Q: The target is a stress-response A/B barrel domain-containing protein from Porphyromonas.

Target sequence: MIRHIVMFKLKEELSERDLTDIISRAKTELEALVPKIDVLRDLKVYTNVNPKEEYHFSLIADLDKFEDVEVYALHPDHMAIVTGLIKPNLAKRACVDIVV

Starting nanobody, numbered sequentially along the chain: QVQLQESGGGLVQAGGSLRLSCAASGSIYRISAMGWYRQAPGKEREFVATITSSGRTYYADSVKGRFTISRDNAKNTVYLQMNSLKPEDTAVYYCAVLVRDDDGDGFYSLYWGQGTQVTVSS

Predicted complex (target, then binder):
């Protein structure tokens, strides 16, 4: 099984209210992909509670195999969230894909 | 730095067919998927179909069974065969490419063509 882990830093010009709203929407919309994308076993979004770190929230997704990461990433429902919500507000992103 | 050339739009009677094509050139080596979105007057742009470089296809529910997307990898050209056209299919159709962001971060960008008008008369 592959665990896809992504950390997101949102743009510094965003207010605290905008930050909270964007993360809440991201959690709702991204977690709703699980029943829509066959290769996606699970997806959870978590807020970073450490104020000393620059990343604001993370995504953890579980897939059967590494090839499924691209299938999930290019899925039109995922791309709609990326282009409509994530990328317009994003400053920095980091990702690892691990075997579990 | 990707250039897109769309063709195949026009006016057609309901029940008819059209074939759209889109050729990509320039910095094409990071293109992971190509396809179409469409925008009717007063509406938001909506997904129609994409095909990945490996051949996996995605369709909007509203076009499944009527539209077929295909790709010629040697020409970096994607085709949309639109059959059983309905007046509701009337829109500007935009060729779209999904480009992998460089440096291995696994993120993708959408790049758009200029659009071609499809009009389906009743």
């Amino acid at each position: 099984m592959i665990r896809h882990i992504v950390m997101f830093k949102l743009k510094e010009e965003l207010s605290e209210r905008d930050l909270t709203d964007i993360i809440s929407r991201a959690k709702t919309e991204l977690e709703a992909l699980v029943p829509k994308i066959d290769v996606l076993r699970d997806l959870k979004v978590y807020t970073n509670v450490n104020p000393k770190e620059e990343y604001h929230f993370s995504l953890i997704a579980d897939l059967d195999k590494f090839e499924d990461v691209e299938v999930y990433a290019l899925h039109p429902d995922h791309m709609a969230i990326v282009t409509g919500l994530i990328k317009p507000n994003l400053a920095k992103r980091a990702c690892v894909d691990i075997v579990v | 730095q990707v250039q897109l050339q769309e063709s195949g739009g026009g006016l057609v009677q309901a029940g008819g067919s059209l074939r759209l094509s889109c050729a990509a050139s320039g910095s094409i080596y990071r293109i992971s998927a190509m396809g179409w979105y469409r925008q009717a007057p007063g509406k938001e742009r909506e997904f129609v179909a994409t095909i990945t470089s490996s051949g996996r296809t995605y369709y909007a529910d509203s076009v499944k069974g009527r539209f077929t997307i295909s790709r010629d990898n040697a020409k970096n050209t994607v085709y949309l065969q639109m059959n059983s056209l309905k007046p509701e299919d009337t829109a500007v159709y935009y060729c779209a490419v999904l480009v992998r962001d460089d440096d291995g971060d696994g993120f993708y960008s959408l790049y758009w063509g200029q659009g071609t008008q499809v009009t389906v008369s009743s």

A: All structures and outcomes here come from computational prediction, not from laboratory measurement.

Q: The first candidate is S32K, in the nanobody's CDR1, where serine rests against target L74. What happens?

A: It is predicted to bind more tightly and becomes the parent. Lysine keeps the L74 contact, and binder Y108 gains a hydrogen bond to target E70. A positive charge plausibly suits the neighbourhood of that glutamate.

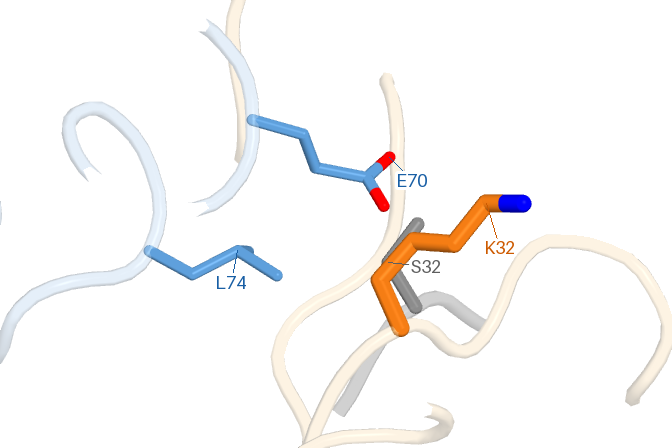
S32K beside target E70 and L74, with the old side chain gray, the new one orange and target residues blue. The close-ups each come from a single predicted structure, whose polar contacts are dashed; some don't hold up in repeat predictions, and the text doesn't count them.

Q: Next is R56P+Y108L+S109G. In CDR2, R56 pairs with target D38 and touches V71. In CDR3, Y108 bonds to target E70 and K87 and covers A73, L74 and M79, while S109 hydrogen-bonds to K87.

A: Computed binding goes down sharply. Proline makes no lasting contact, leucine loses E70 and A73, and glycine only grazes K87. Binder K32 gains a salt bridge to E70, but that apparently cannot offset the lost polar links.

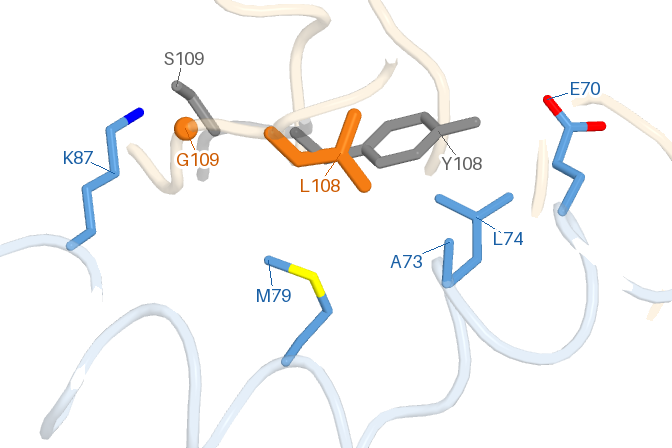
Y108L and S109G with target E70, A73, L74, M79 and K87.

Q: What about R56V+F107L+Y108R? Besides the same arginine and tyrosine, it replaces F107, which lies against target V82, K87, L90 and R93.

A: It underperforms in silico. Valine gives up target D38 and V71, leucine lets go of L90, and arginine keeps only L74 and M79. Any of these losses could contribute.

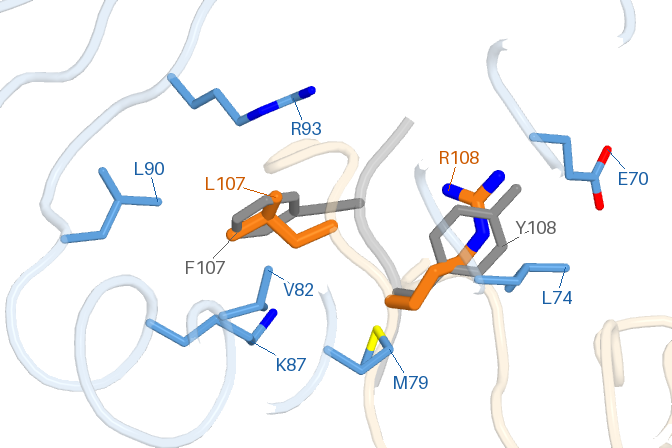
Y108R and F107L with target E70, L74, M79, V82, K87, L90 and R93.

Q: T52V+R56G+F107N alters those positions at target D38 and around V82 again, along with CDR2's T52, which touches target L74.

A: This is predicted to impair binding severely. No reliable pose emerges, so the new contacts are unknown. Removing a salt bridge while putting a polar amide in a largely greasy site may be too costly.

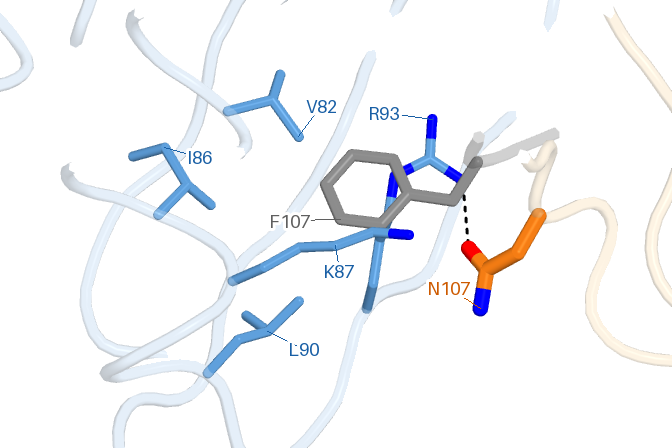
F107N with target V82, I86, K87, L90 and R93.

Q: How does Y58L+L98V+Y108F+S109L fare? Y58 sits on target H75 and P76, L98 on L74 and M79, and the other two supply hydrogen bonds to E70 and K87.

A: It is predicted to bind far more weakly. The nanobody shifts: L58 moves to target D38 and V71, and framework Y37 meets P76 and D77. V98 and F108 still touch L74 and M79, but the bonds from positions 108 and 109 disappear. They may help hold the original orientation.

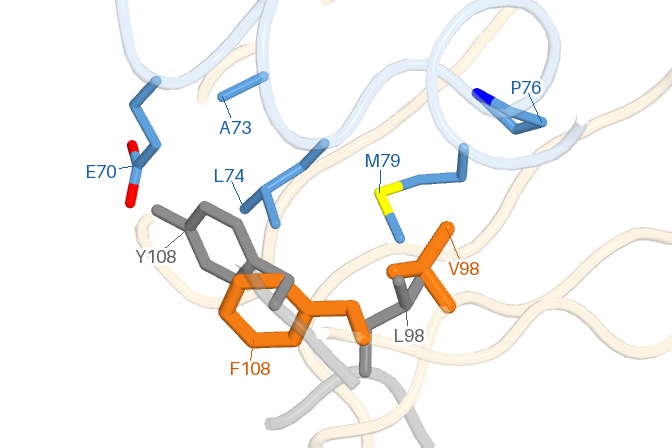
Y108F and L98V with target E70, A73, L74, P76 and M79.

Q: Then comes Y58W+D103E+D105S. Y58 touches target H75 and P76, D103 has no stable partner, and D105 bonds through its backbone to target R93.

A: Computed binding goes up, and all three mutations enter the parent. Tryptophan spans target V71, L74, H75 and P76, though binder T52 slips off L74. E103 stays unpaired, and S105 keeps the backbone bond. The broader ring is the likeliest cause, but it is not tested alone.

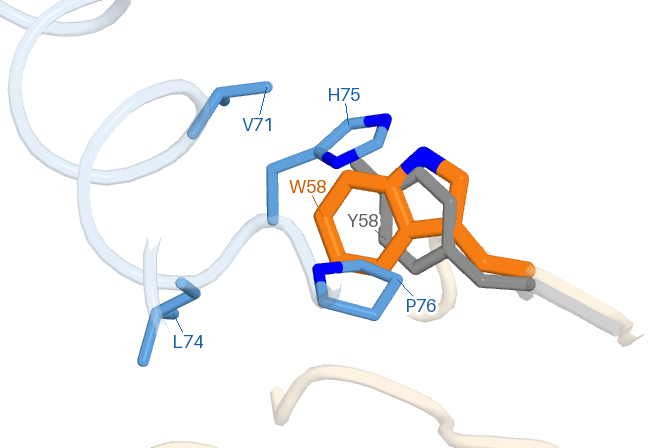
Y58W with target V71, L74, H75 and P76.

Q: And L98F+S105E+Y108R? L98 and Y108 share target L74 and M79, Y108 also bonds to E70 and K87, and S105 holds R93 by its backbone.

A: It underperforms badly in silico. F98 retains only target M79, E105 scarcely reaches R93, and R108 merely brushes K87. Much of the nonpolar cover on L74 and M79 is gone, which probably matters.

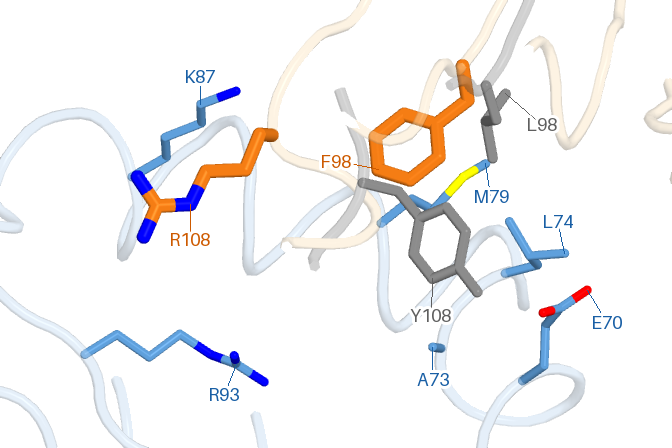
Y108R and L98F with target E70, A73, L74, M79, K87 and R93.

Q: W58F+F107S+Y108L+S109G shrinks the residues facing target V71 to P76, the V82 and L90 patch, E70 and K87. What follows?

A: Predicted binding is much weaker. F58 loses target V71, S107 trades its packing for a hydrogen bond to K87, L108 loses E70, and G109 hardly meets K87. Binder R56 also parts from target D38. The smaller side chains seem to leave too much surface uncovered.

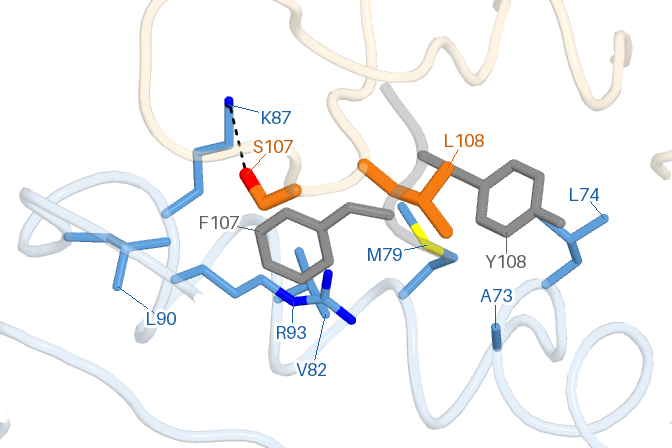
Y108L and F107S with target A73, L74, M79, V82, K87, L90 and R93.

Q: A33W+T50I+G106R+Y108W adds bulk. A33 touches target L74, T50 grazes P76, G106 skims A73 and R93, and Y108 bonds to E70.

A: Computed binding falls steeply, and no trustworthy pose is found. Crowding is a reasonable guess, as is repulsion between the new arginine and target R93, but there are no contacts to confirm either.

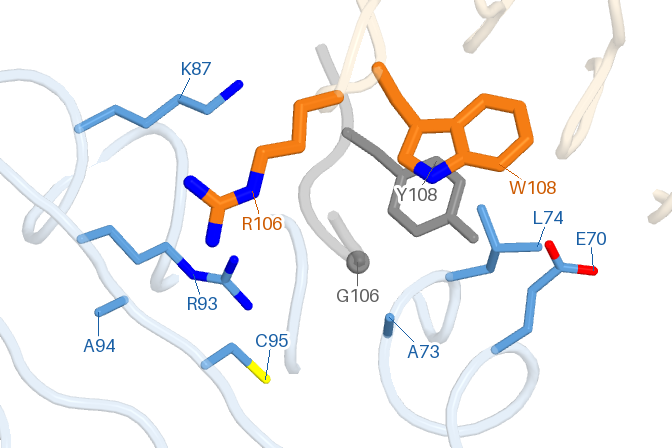
Y108W and G106R, laid onto the parent's pose, with target E70, A73, L74, K87 and R93.

Q: What of F107H+Y108L+L110V? F107 fills the site by target V82 and K87, Y108 links E70 with L74 and M79, and L110 lightly touches T83.

A: It is predicted to bind more weakly. Histidine keeps only target L90 and R93, leucine keeps nonpolar contacts without the hydrogen bonds, and valine stays marginal. Binder R100 gains a salt bridge to target E70, seemingly too little compensation.

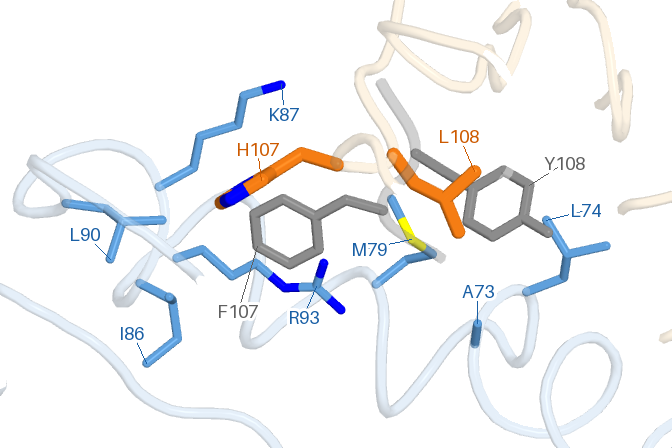
Y108L and F107H with target A73, L74, M79, I86, K87, L90 and R93.

Q: Y108K comes alone. The tyrosine lies across target A73, L74 and M79, with its side chain bonded to E70 and its backbone to K87.

A: The predicted loss of binding is large. Lysine still touches target L74 and M79, but loses A73 and both bonds, and forms no salt bridge with E70. This isolates the tyrosine's importance: its rigid ring probably covers the nonpolar patch while aiming the hydroxyl at E70.

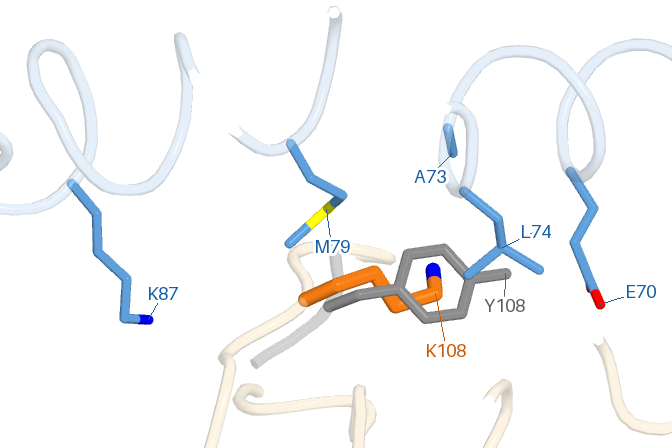
Y108K with target E70, A73, L74, M79 and K87.

Q: Next, S54R+L98I+S105F+F107L. S54 in CDR2 has no regular partner, L98 touches target L74 and M79, S105 bonds to R93, and F107 contacts V82, K87, L90 and R93.

A: This outperforms the parent in silico and replaces it. F105 keeps the backbone bond and spreads over target L90, A91, K92 and R93. L107 gives up L90, I98 keeps its predecessor's contacts, and R54 just reaches E70. Binder D101 loses its salt bridge to target K87. The new ring may more than cover for the smaller residue at 107, though no mutation is isolated.

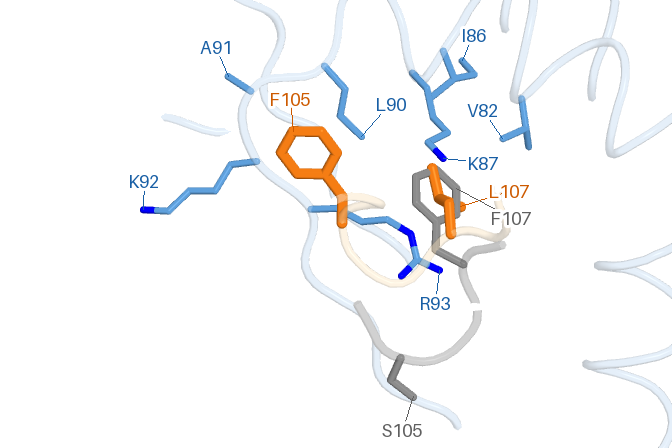
F107L and S105F with target V82, I86, K87, L90, A91, K92 and R93.

Q: In R30S+V99M+R100P+S109D, only S109 starts with a consistent contact, its hydrogen bond to target K87. How does it do?

A: It is predicted to improve binding, so all four are carried forward. D109 forms a salt bridge with target K87, as do binder D101 and E103, although Y108's backbone bond to that lysine goes. Surrounding K87 with acids is a likely benefit. S30, M99 and P100 stay off the target, but could act through charge or loop shape.

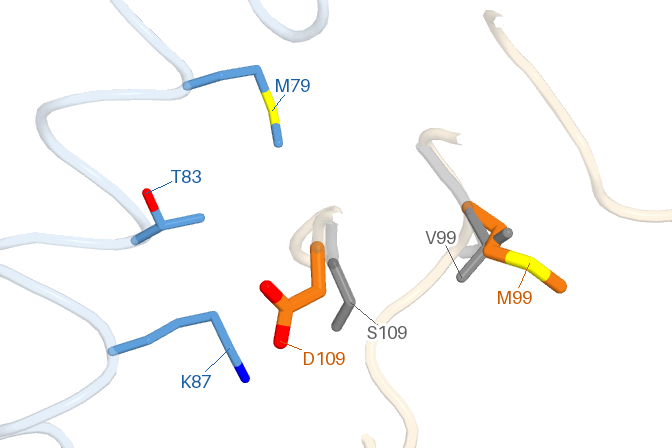
S109D and V99M with target M79, T83 and K87.

Q: What about I98M+F105I+Y108E+L110R? I98, Y108 and L110 all meet target M79, the first two also touch L74, Y108 bonds to E70, and F105 covers L90 and A91.

A: Computed binding goes down. M98 loses target L74, I105 trades A91 for R93, and E108 loses A73 and E70, whose charge it now shares. R110 gains a hydrogen bond to target T83, but binder E103 releases K87. The losses appear to outweigh the gains.

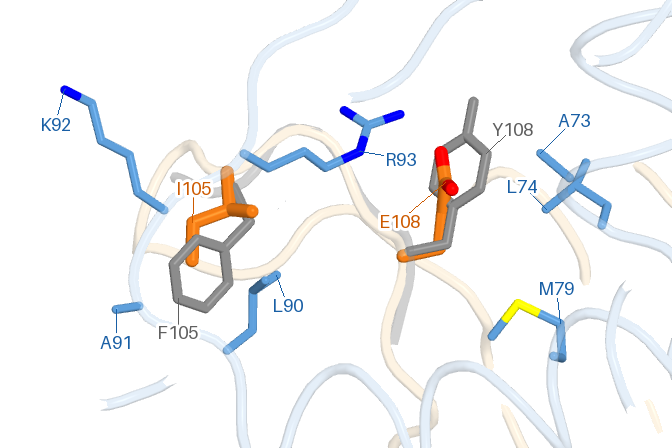
Y108E and F105I with target A73, L74, M79, L90, A91, K92 and R93.

Q: Then D101E+F105Q+L107F. D101 pairs with target K87, F105 lies on L90 and A91, and L107 touches V82, K87 and R93.

A: It underperforms the parent in silico. E101 keeps the salt bridge and F107 adds target F8 and L90, but Q105 retains only its backbone bond. Binder E103 loses K87 and G106 loses its backbone bond to R93. A ring at 107 seems not to make up for these changes.

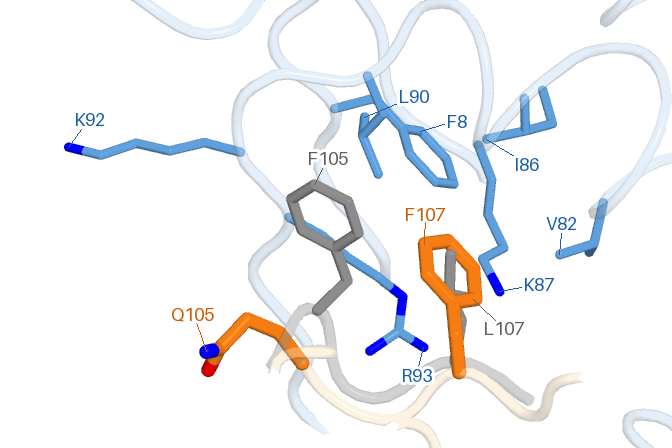
L107F and F105Q with target F8, V82, I86, K87, L90, K92 and R93.

Q: And D101E+F105Y+G106V+Y108W? The old residues engage target K87, L90 and A91, R93, and E70 with the L74 patch, respectively.

A: Binding is predicted to be far weaker. E101 still pairs with target K87, but Y105 comes away from the surface, and V106 touches R93 without the backbone bond. W108 keeps the nonpolar patch but loses E70, while binder L107 leaves V82 and R93 for L90. Replacing the flexible glycine may distort the loop, though the mutations cannot be separated.

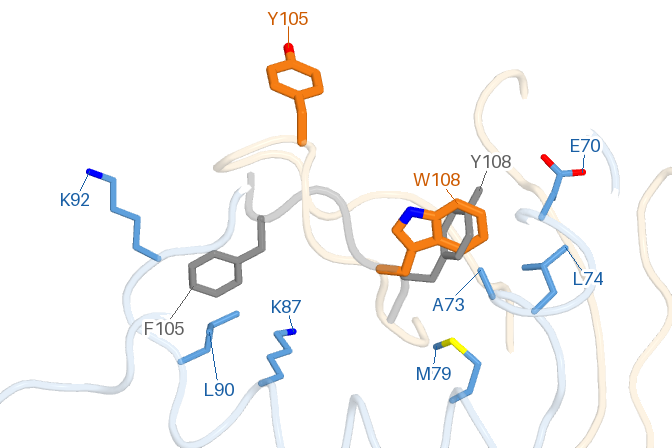
Y108W and F105Y with target E70, A73, L74, M79, K87, L90 and K92.

Q: L110N puts an amide where leucine touches target M79. What results?

A: Computed binding is essentially unchanged, and the parent stays. Asparagine only brushes target M79 and T83, suggesting that this leucine contributes little.

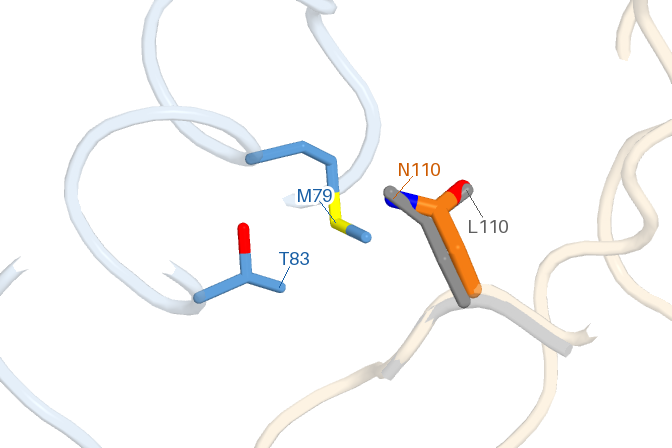
L110N with target M79 and T83.

Q: Which design comes out best overall?

A: The parent that emerges from R30S+V99M+R100P+S109D, which is predicted to bind far more tightly than the start, in a confidently modelled pose. It also carries S32K+S54R+Y58W+L98I+D103E+D105F+F107L.

Its sequence: QVQLQESGGGLVQAGGSLRLSCAASGSIYSIKAMGWYRQAPGKEREFVATITSRGRTWYADSVKGRFTISRDNAKNTVYLQMNSLKPEDTAVYYCAVIMPDDEGFGLYDLYWGQGTQVTVSS

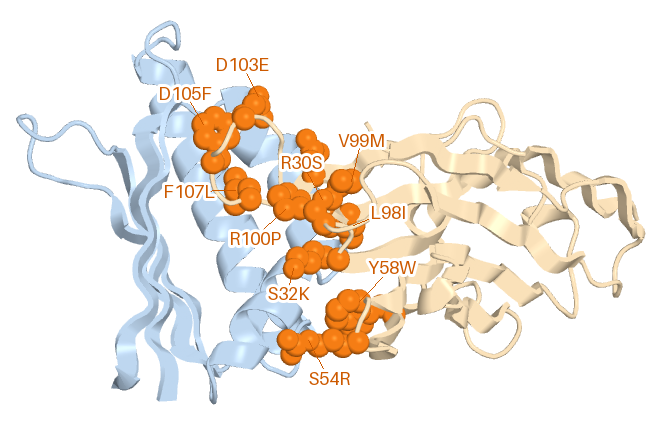
The whole final complex, with the target pale blue, the binder pale orange and side chains that differ from the start as orange spheres.

Q: What does this target want from a binder?

A: The predictions favor nonpolar cover on the target's helices, bordered by matched charges. The clearest preference is binder Y108, lying on target A73, L74 and M79 and hydrogen-bonding to E70. The other isolated result in favor of a residue is K32, which finally pairs with target E70.

Evidence from combined mutations favors W58 across target V71 to P76, leucine or isoleucine at 98, F105 on target L90 and A91, and leucine or phenylalanine at 107 against V82. It also supports R56 opposite target D38, acidic D101, E103 and D109 around K87, and backbone bonds from positions 105 and 106 to R93. Position 110 tolerates asparagine.

The predictions argue against replacing Y108 and, less directly, against removing R56, placing polar residues at 107, or adding bulk at G106.